Side-chain swaps in a nanobody against ribosomal protein bL17

The target is the bacterial large ribosomal subunit protein bL17.

Target sequence: MRHRVAGRKFGRSTKERKALFRNLAISLILHERMTTTEAKAKTVRPIVEKYVTMAREDTEHRRRLLMARLGDERAVAKLFEVLGPRFEGQAGGYTRIYKLGPRRGDGAPMAVIEFVA

Starting nanobody, numbered sequentially along the chain: QVQLVESGGGLVQPGGSLRLSCAASGFTSDNATDNWVRQPPGKGLEWVSGINTKDGETTYADSVEGRFTIIRDNDKKMVYLQMTSLKTEDTAVYYCARYPDTPEAISPFHEGQGTQVTVSS

This is the structural model for those sequences.
């Protein structure tokens, strides 16, 4: 029986991945524009857009849900007080991504993600 | 107040040369990556070239390598794009842009209003 390299996690746990994207979402919500790798930008985009869609209607239930997801009072407040109202009546399309060149060091493709308007 | 202002665009024949300029003001950090990006007609933004403001290392998209040179004058806070051997596919609005080269995911990205380059017979 040949042994394969099995059991190797693909670089990070589910918990670590959730924490990474939670922090990226918080950063994008608070600053509305950030530079990161293209892969991270494309991954965080649907997460953040879902949160904006949830924040278009301000209810106690939705505030609790987003607080559980984000764990950051400032980001939740900004979602309901700024971003939700900005995109009222719009179903998606809240962000856009610009590709950049490779970064120094590892050559990872970089991108900018930002909220539109 | 951070501002980037591009200039030097125009109409040029294939095979010709043009030099774009970008004046940067209001930045407080000396460690950044300056970029040229372009938007061809009916297309999205396409990265062209970058230069790190601290070590001066340059990078180029495959489509322009060997033809374009990115140059930075730290004293004048100017970034240039020297374009040679221009082709019709180089026609685009060219923007200069900067992001701070920091480890944080919350790096702001600044860009100017753009300058039109048209390469046509």
């Amino acid at each position: 029986m040949r042994h394969r390299v099995a059991g190797r996690k693909f670089g990070r746990s589910t918990k670590e991945r959730k924490a990474l994207f939670r922090n990226l979402a918080i950063s994008l919500i608070l600053h509305e524009r950030m530079t990161t790798t293209e892969a991270k930008a494309k991954t965080v985009r649907p997460i953040v857009e879902k949160y904006v869609t949830m924040a278009r209607e301000d209810t106690e239930h939705r505030r609790r849900l987003l607080m559980a997801r984000l764990g950051d009072e400032r980001a939740v407040a900004k979602l309901f007080e700024v971003l939700g109202p900005r995109f009222e009546g719009q179903a998606g399309g809240y962000t856009r991504i610009y590709k950049l060149g490779p970064r120094r060091g590892d050559g990872a493709p970089m991108a900018v993600i930002e909220f539109v308007a | 107040q951070v501002q980037l202002v591009e200039s030097g665009g125009g109409l040029v024949q294939p095979g010709g040369s043009l030099r774009l300029s970008c004046a940067a003001s209001g930045f407080t950090s000396d460690n950044a990556t300056d970029n040229w990006v372009r938007q061809p007609p009916g297309k999205g933004l396409e990265w062209v070239s970058g230069i790190n403001t601290k070590d001066g290392e340059t990078t180029y998209a495959d489509s322009v390598e060997g033809r374009f040179t990115i140059i930075r004058d730290n004293d004048k806070k100017m970034v240039y794009l020297q374009m040679t051997s221009l082709k019709t596919e180089d026609t685009a609005v060219y923007y200069c842009a900067r992001y701070p080269d920091t480890p944080e995911a919350i790096s702001p990205f600044h860009e100017g209003q753009g300058t039109q380059v048209t390469v046509s017979s």

Every structure and binding outcome here is computed, and none comes from an experiment.

Problem: Does Ile106→Gln/His110→Ala make this binder stickier to the target?

Solution: No, it is predicted to be less sticky. The binder's Ile106 only grazes target Ser27, His31 and Met34, and its His110 has no regular partner. The variant cannot be placed reliably, so the cause is unclear, and the starting design remains the running best.

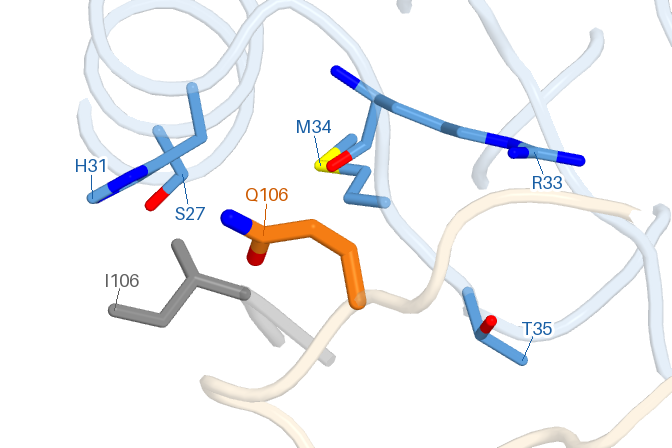
Ile106→Gln overlaid on the earlier pose, with the old side chain gray, the new one orange and target residues, including Ser27, His31 and Met34, blue. The close-ups each come from a single predicted structure, whose polar contacts are dashed; the description keeps to bonds found in a majority of the models.

Problem: Is the Asn52→Tyr variant worth pursuing for binding?

Solution: Yes, it is predicted to bind far better and becomes the running best. Both side chains lie against target Arg104, but an aromatic ring probably offers arginine a broader surface. The binder's Ile106 also settles against target Met34, and its Glu111 against target Arg33.

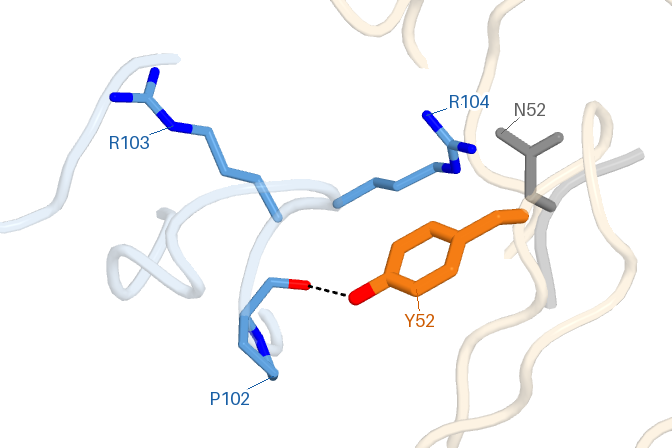
Asn52→Tyr beside target Pro102, Arg103 and Arg104.

Problem: Could Lys54→Arg give the binder a tighter hold on the target?

Solution: No, the modelled hold stays similar, and the swap is dropped. Lysine only brushes target Arg104, and arginine makes no lasting contact. Both are positive, so neither complements that neighbour.

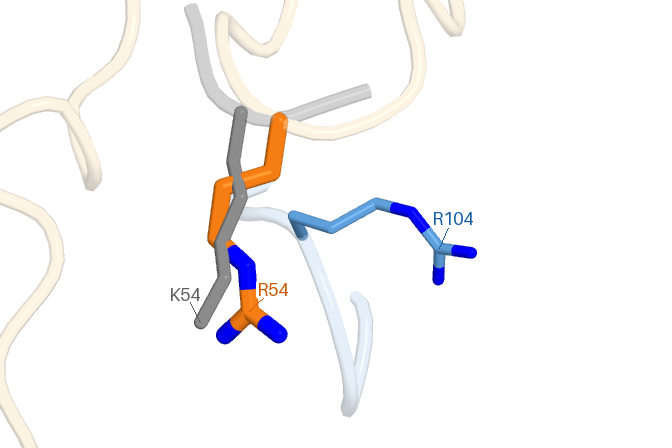
Lys54→Arg near target Arg104.

Problem: Where does the Ile106→Leu/Pro108→Thr variant stand relative to the running best in binding the target?

Solution: Behind it, by prediction. Ile106 rests on target Leu24, Ser27 and Met34, whereas leucine only skims Ser27. Threonine loses proline's faint touch on target Thr35. Isoleucine's branching may fit better, though losing proline's rigidity could also matter.

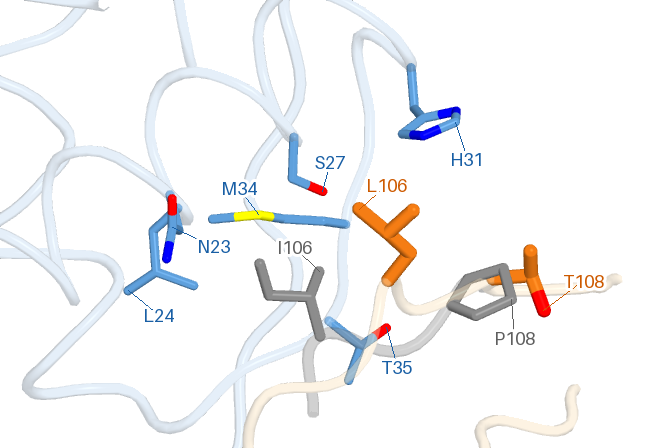
Ile106→Leu/Pro108→Thr with target Leu24, Ser27, Met34 and Thr35.

Problem: What does Tyr52→Leu/Phe109→Leu do to target engagement?

Solution: Far weaker engagement is expected. Tyr52 lies against target Arg104, and Phe109 against target Arg33, Tyr98, Leu100 and Val112. With both rings gone, no dependable binding position emerges. Leucine may cover too little surface, but the two swaps cannot be separated.

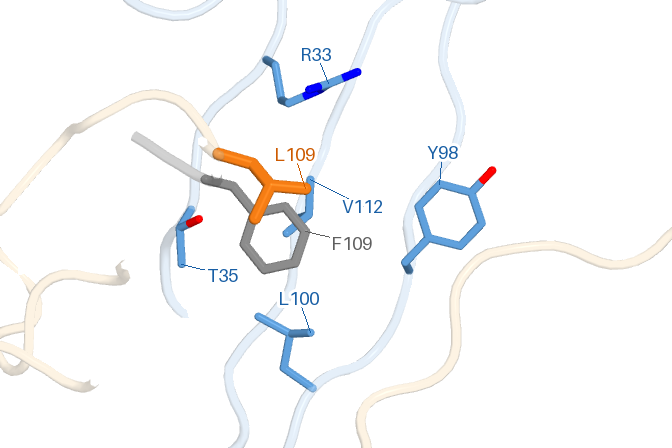
Phe109→Leu among target Arg33, Tyr98, Leu100 and Val112.

Problem: Does Lys54→Glu/Ala105→Gly make this binder stickier to the target?

Solution: Yes, it is predicted to be stickier, and both swaps join the running best. Glu54 forms a salt bridge with target Arg104, which lysine hardly reached. Gly105 hydrogen-bonds through its backbone to target Thr36, where alanine had no stable contact. Opposite charge and a more flexible backbone may each contribute.

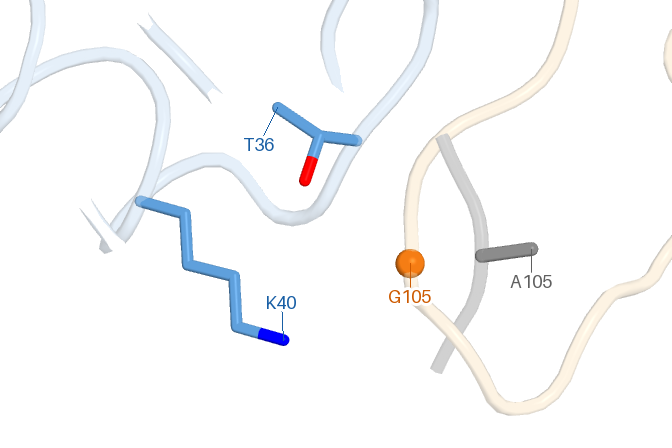
Ala105→Gly near target Thr36 and Lys40.

Problem: Is the Asp34→Met/Phe109→Trp variant worth pursuing for binding?

Solution: Yes, its computed binding is better, and it becomes the running best. Tryptophan meets target Arg33, Leu100 and Val112 as phenylalanine did, perhaps covering them more fully. Binder position 34 makes no consistent contact before or after, though an indirect contribution remains possible.

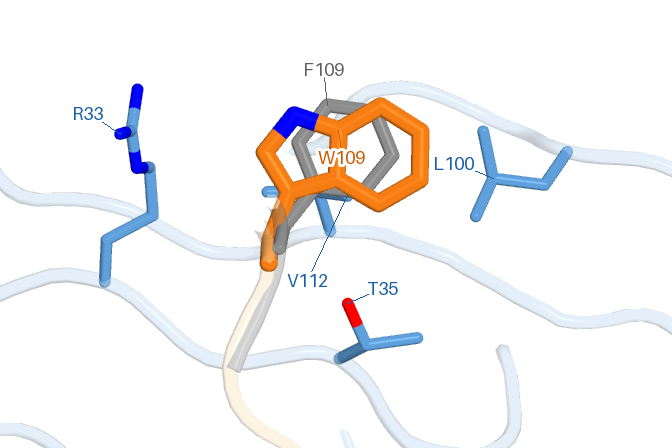
Phe109→Trp among target Arg33, Leu100 and Val112.

Problem: Could Asp55→Glu give the binder a tighter hold on the target?

Solution: No, the predicted hold is far looser. Both acids lie against target Arg104 and form a salt bridge with it, so the contacts do not explain the loss. Glutamate's extra length may be awkward here.

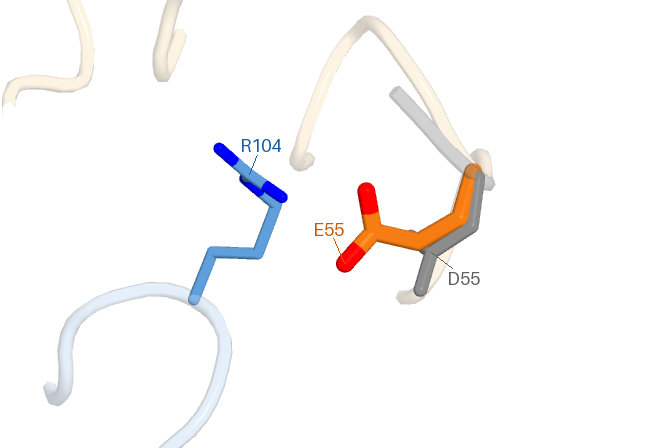
Asp55→Glu beside target Arg104.

Problem: Where does Asp55→Trp/Ser107→Gln place the binder relative to the running best?

Solution: Far behind in predicted binding, with no trustworthy placement on the target. Tryptophan cannot replace Asp55's salt bridge to target Arg104. Ser107 shares a backbone hydrogen bond with target Thr35, which glutamine could in principle keep, although its bulk might disturb the loop.

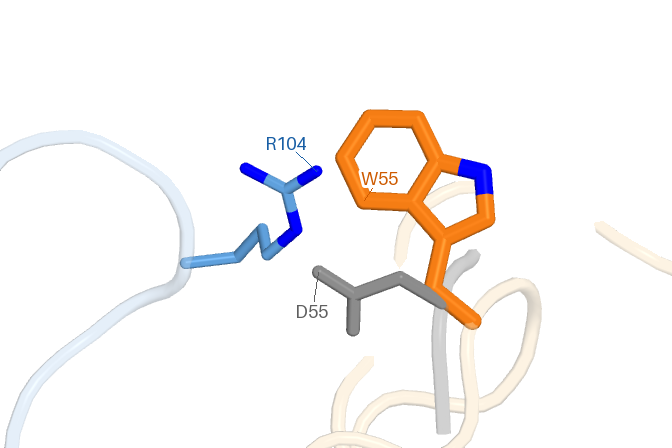
Asp55→Trp overlaid on the earlier pose beside target Arg104.

Problem: What is the consequence of Glu54→Lys/Trp109→Tyr for target engagement?

Solution: Engagement is predicted to weaken. Lysine puts a positive charge close to target Arg104, where glutamate rested, and probably repels it. Tyrosine retains tryptophan's partners and adds target Tyr98, but its smaller ring may share the blame.

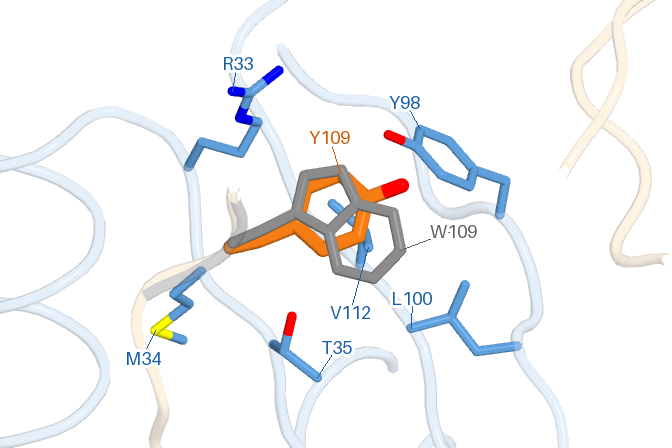
Trp109→Tyr among target Arg33, Tyr98, Leu100 and Val112.

Problem: Does Tyr52→Glu/Tyr99→Val make this binder stickier to the target?

Solution: No, it is modelled as far less sticky and finds no convincing orientation. In the running best, Tyr52 lies along target Arg103 and Arg104 and hydrogen-bonds to the backbone of target Pro102. The binder's Tyr99 covers target Thr35, Leu100 and Met110. An extra acid near the arginines apparently cannot make up for losing both rings.

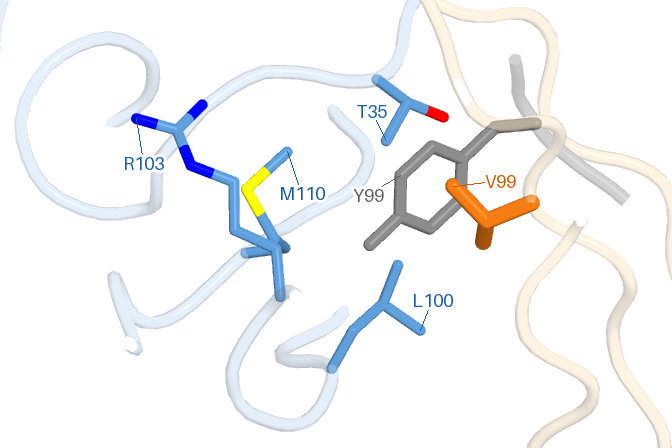
Tyr99→Val with target Thr35, Leu100 and Met110.

Problem: Is the Pro108→Arg/Trp109→Ile variant worth pursuing for binding?

Solution: No, it is expected to bind far worse, and its position on the target is uncertain. Isoleucine lacks the broad ring that covers target Arg33, Leu100 and Val112. Proline only grazes target Thr35, but replacing it with arginine may loosen the loop or bring unwelcome positive charge.

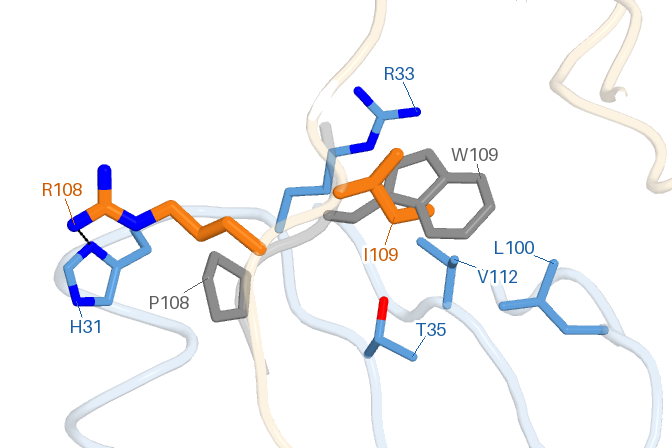
Pro108→Arg/Trp109→Ile with target Arg33, Thr35, Leu100 and Val112.

Problem: Could Tyr52→Asn/Trp109→Phe give the binder a tighter hold on the target?

Solution: No, the computed hold is far looser. Asparagine still meets target Arg104 but loses Arg103 and the hydrogen bond to Pro102. Phenylalanine keeps tryptophan's partners, and the binder's Trp47 picks up target Pro102. Since Asn52→Tyr alone helped greatly, reversing it probably explains much of the loss.

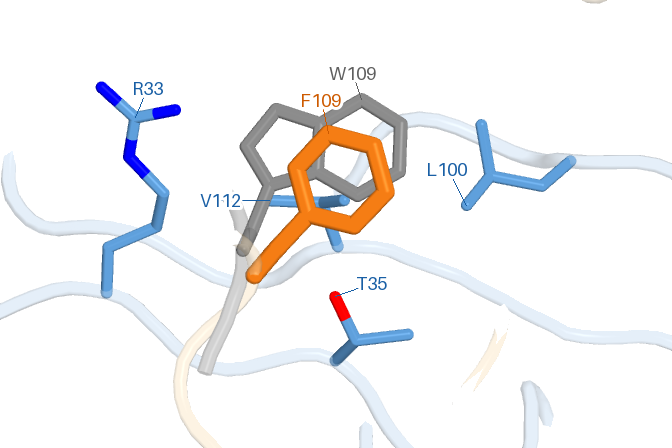
Trp109→Phe among target Arg33, Leu100 and Val112.

Problem: Where does the Tyr99→Ser/Ile106→Gln variant stand against the running best?

Solution: Its predicted binding falls far behind. Serine keeps target Thr35 but gives up Leu100 and Met110, while glutamine keeps target Leu24 but gives up Ser27 and Met34. Both swaps shed hydrophobic contact, a likely reason for the decline.

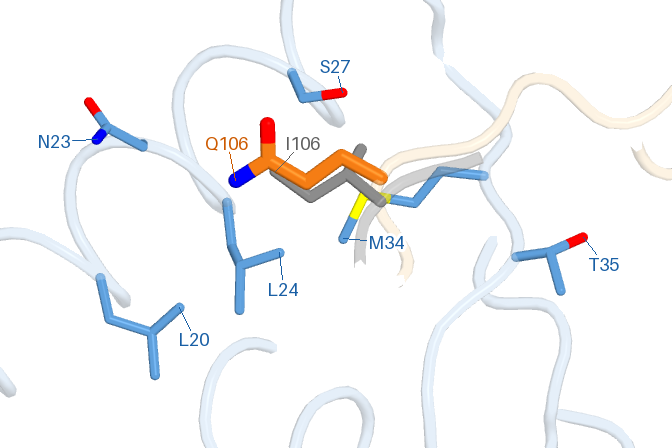
Ile106→Gln near target Leu24, Ser27 and Met34.

Problem: How does Thr33→Val/Trp109→Tyr affect target engagement?

Solution: Weaker engagement is predicted. Binder position 33 has no regular partner either way, and tyrosine at 109 again adds target Tyr98. Around target Arg104, the binder gains a hydrogen bond from Tyr52 to the backbone and a salt bridge from Asp101, but loses Asp55's close packing. Both variants carrying Tyr109 fall behind, suggesting a preference for tryptophan, though neither isolates it.

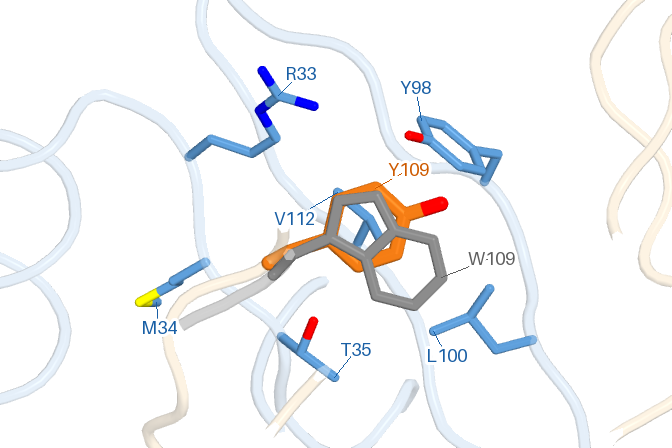
Trp109→Tyr with target Arg33, Tyr98, Leu100 and Val112.

Problem: Does Asp55→Gln/Gly105→Leu make this binder stickier to the target?

Solution: No, it is predicted to be far less sticky. Neutral glutamine stays against target Arg104 without the salt bridge, and leucine loses glycine's backbone hydrogen bond to target Thr36. Either loss could be responsible.

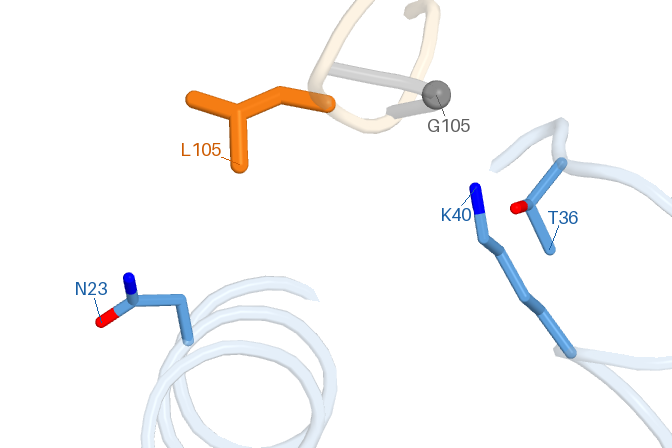
Gly105→Leu near target Asn23, Thr36 and Lys40.

Problem: Is the Thr59→Trp variant worth pursuing for binding?

Solution: No, its modelled binding is worse. Both residues rest on target Pro102. The binder's Tyr52 gains a hydrogen bond to the backbone of target Arg103, but its Asp55 no longer sits snugly against target Arg104. The bulky ring may be shifting the neighbouring contacts.

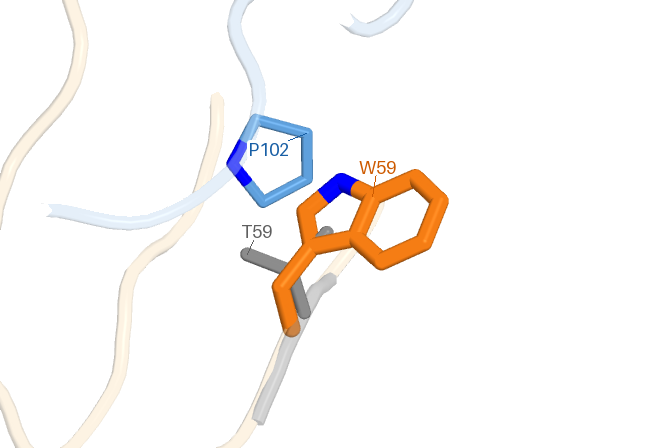
Thr59→Trp beside target Pro102.

The best design overall carries Asp34→Met/Asn52→Tyr/Lys54→Glu/Ala105→Gly/Phe109→Trp. It is predicted to bind far better than the starting nanobody, through a confidently modelled interface.

Final sequence: QVQLVESGGGLVQPGGSLRLSCAASGFTSDNATMNWVRQPPGKGLEWVSGIYTEDGETTYADSVEGRFTIIRDNDKKMVYLQMTSLKTEDTAVYYCARYPDTPEGISPWHEGQGTQVTVSS

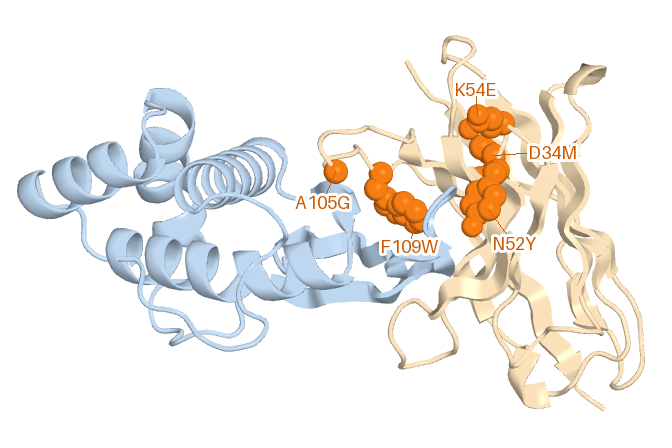
The final complex, with the target pale blue, the binder pale orange and the side chains that differ from the start as orange spheres.

Around the target's Pro102, Arg103 and Arg104, the predictions favor a binder that offers an aromatic ring and nearby acids. Tyr52 is the clearest individual gain. Asp55 supplies a salt bridge, and even glutamate is a poor substitute. Glutamate appears preferable to a positive residue at binder position 54, though that evidence comes from paired swaps, and threonine suits position 59 better than tryptophan.

On the target's strands, the predictions favor large aromatics around Leu100. The binder's Tyr99 and Trp109 meet it alongside Trp47, which was never varied. The binder's Ile106 fits against target Leu24, Ser27 and Met34, while its Gly105 and Ser107 hydrogen-bond through their backbones to target Thr36 and Thr35. Its Glu111, also never varied, forms a salt bridge with target Arg33.

The predictions argue against shrinking the binder's rings at 52, 99 and 109, replacing Asp55 or Ile106, adding bulk at 59 or 105, and placing positive charge beside target Arg104. Only the lessons at positions 52, 55 and 59 rest on single swaps, so the others are more tentative.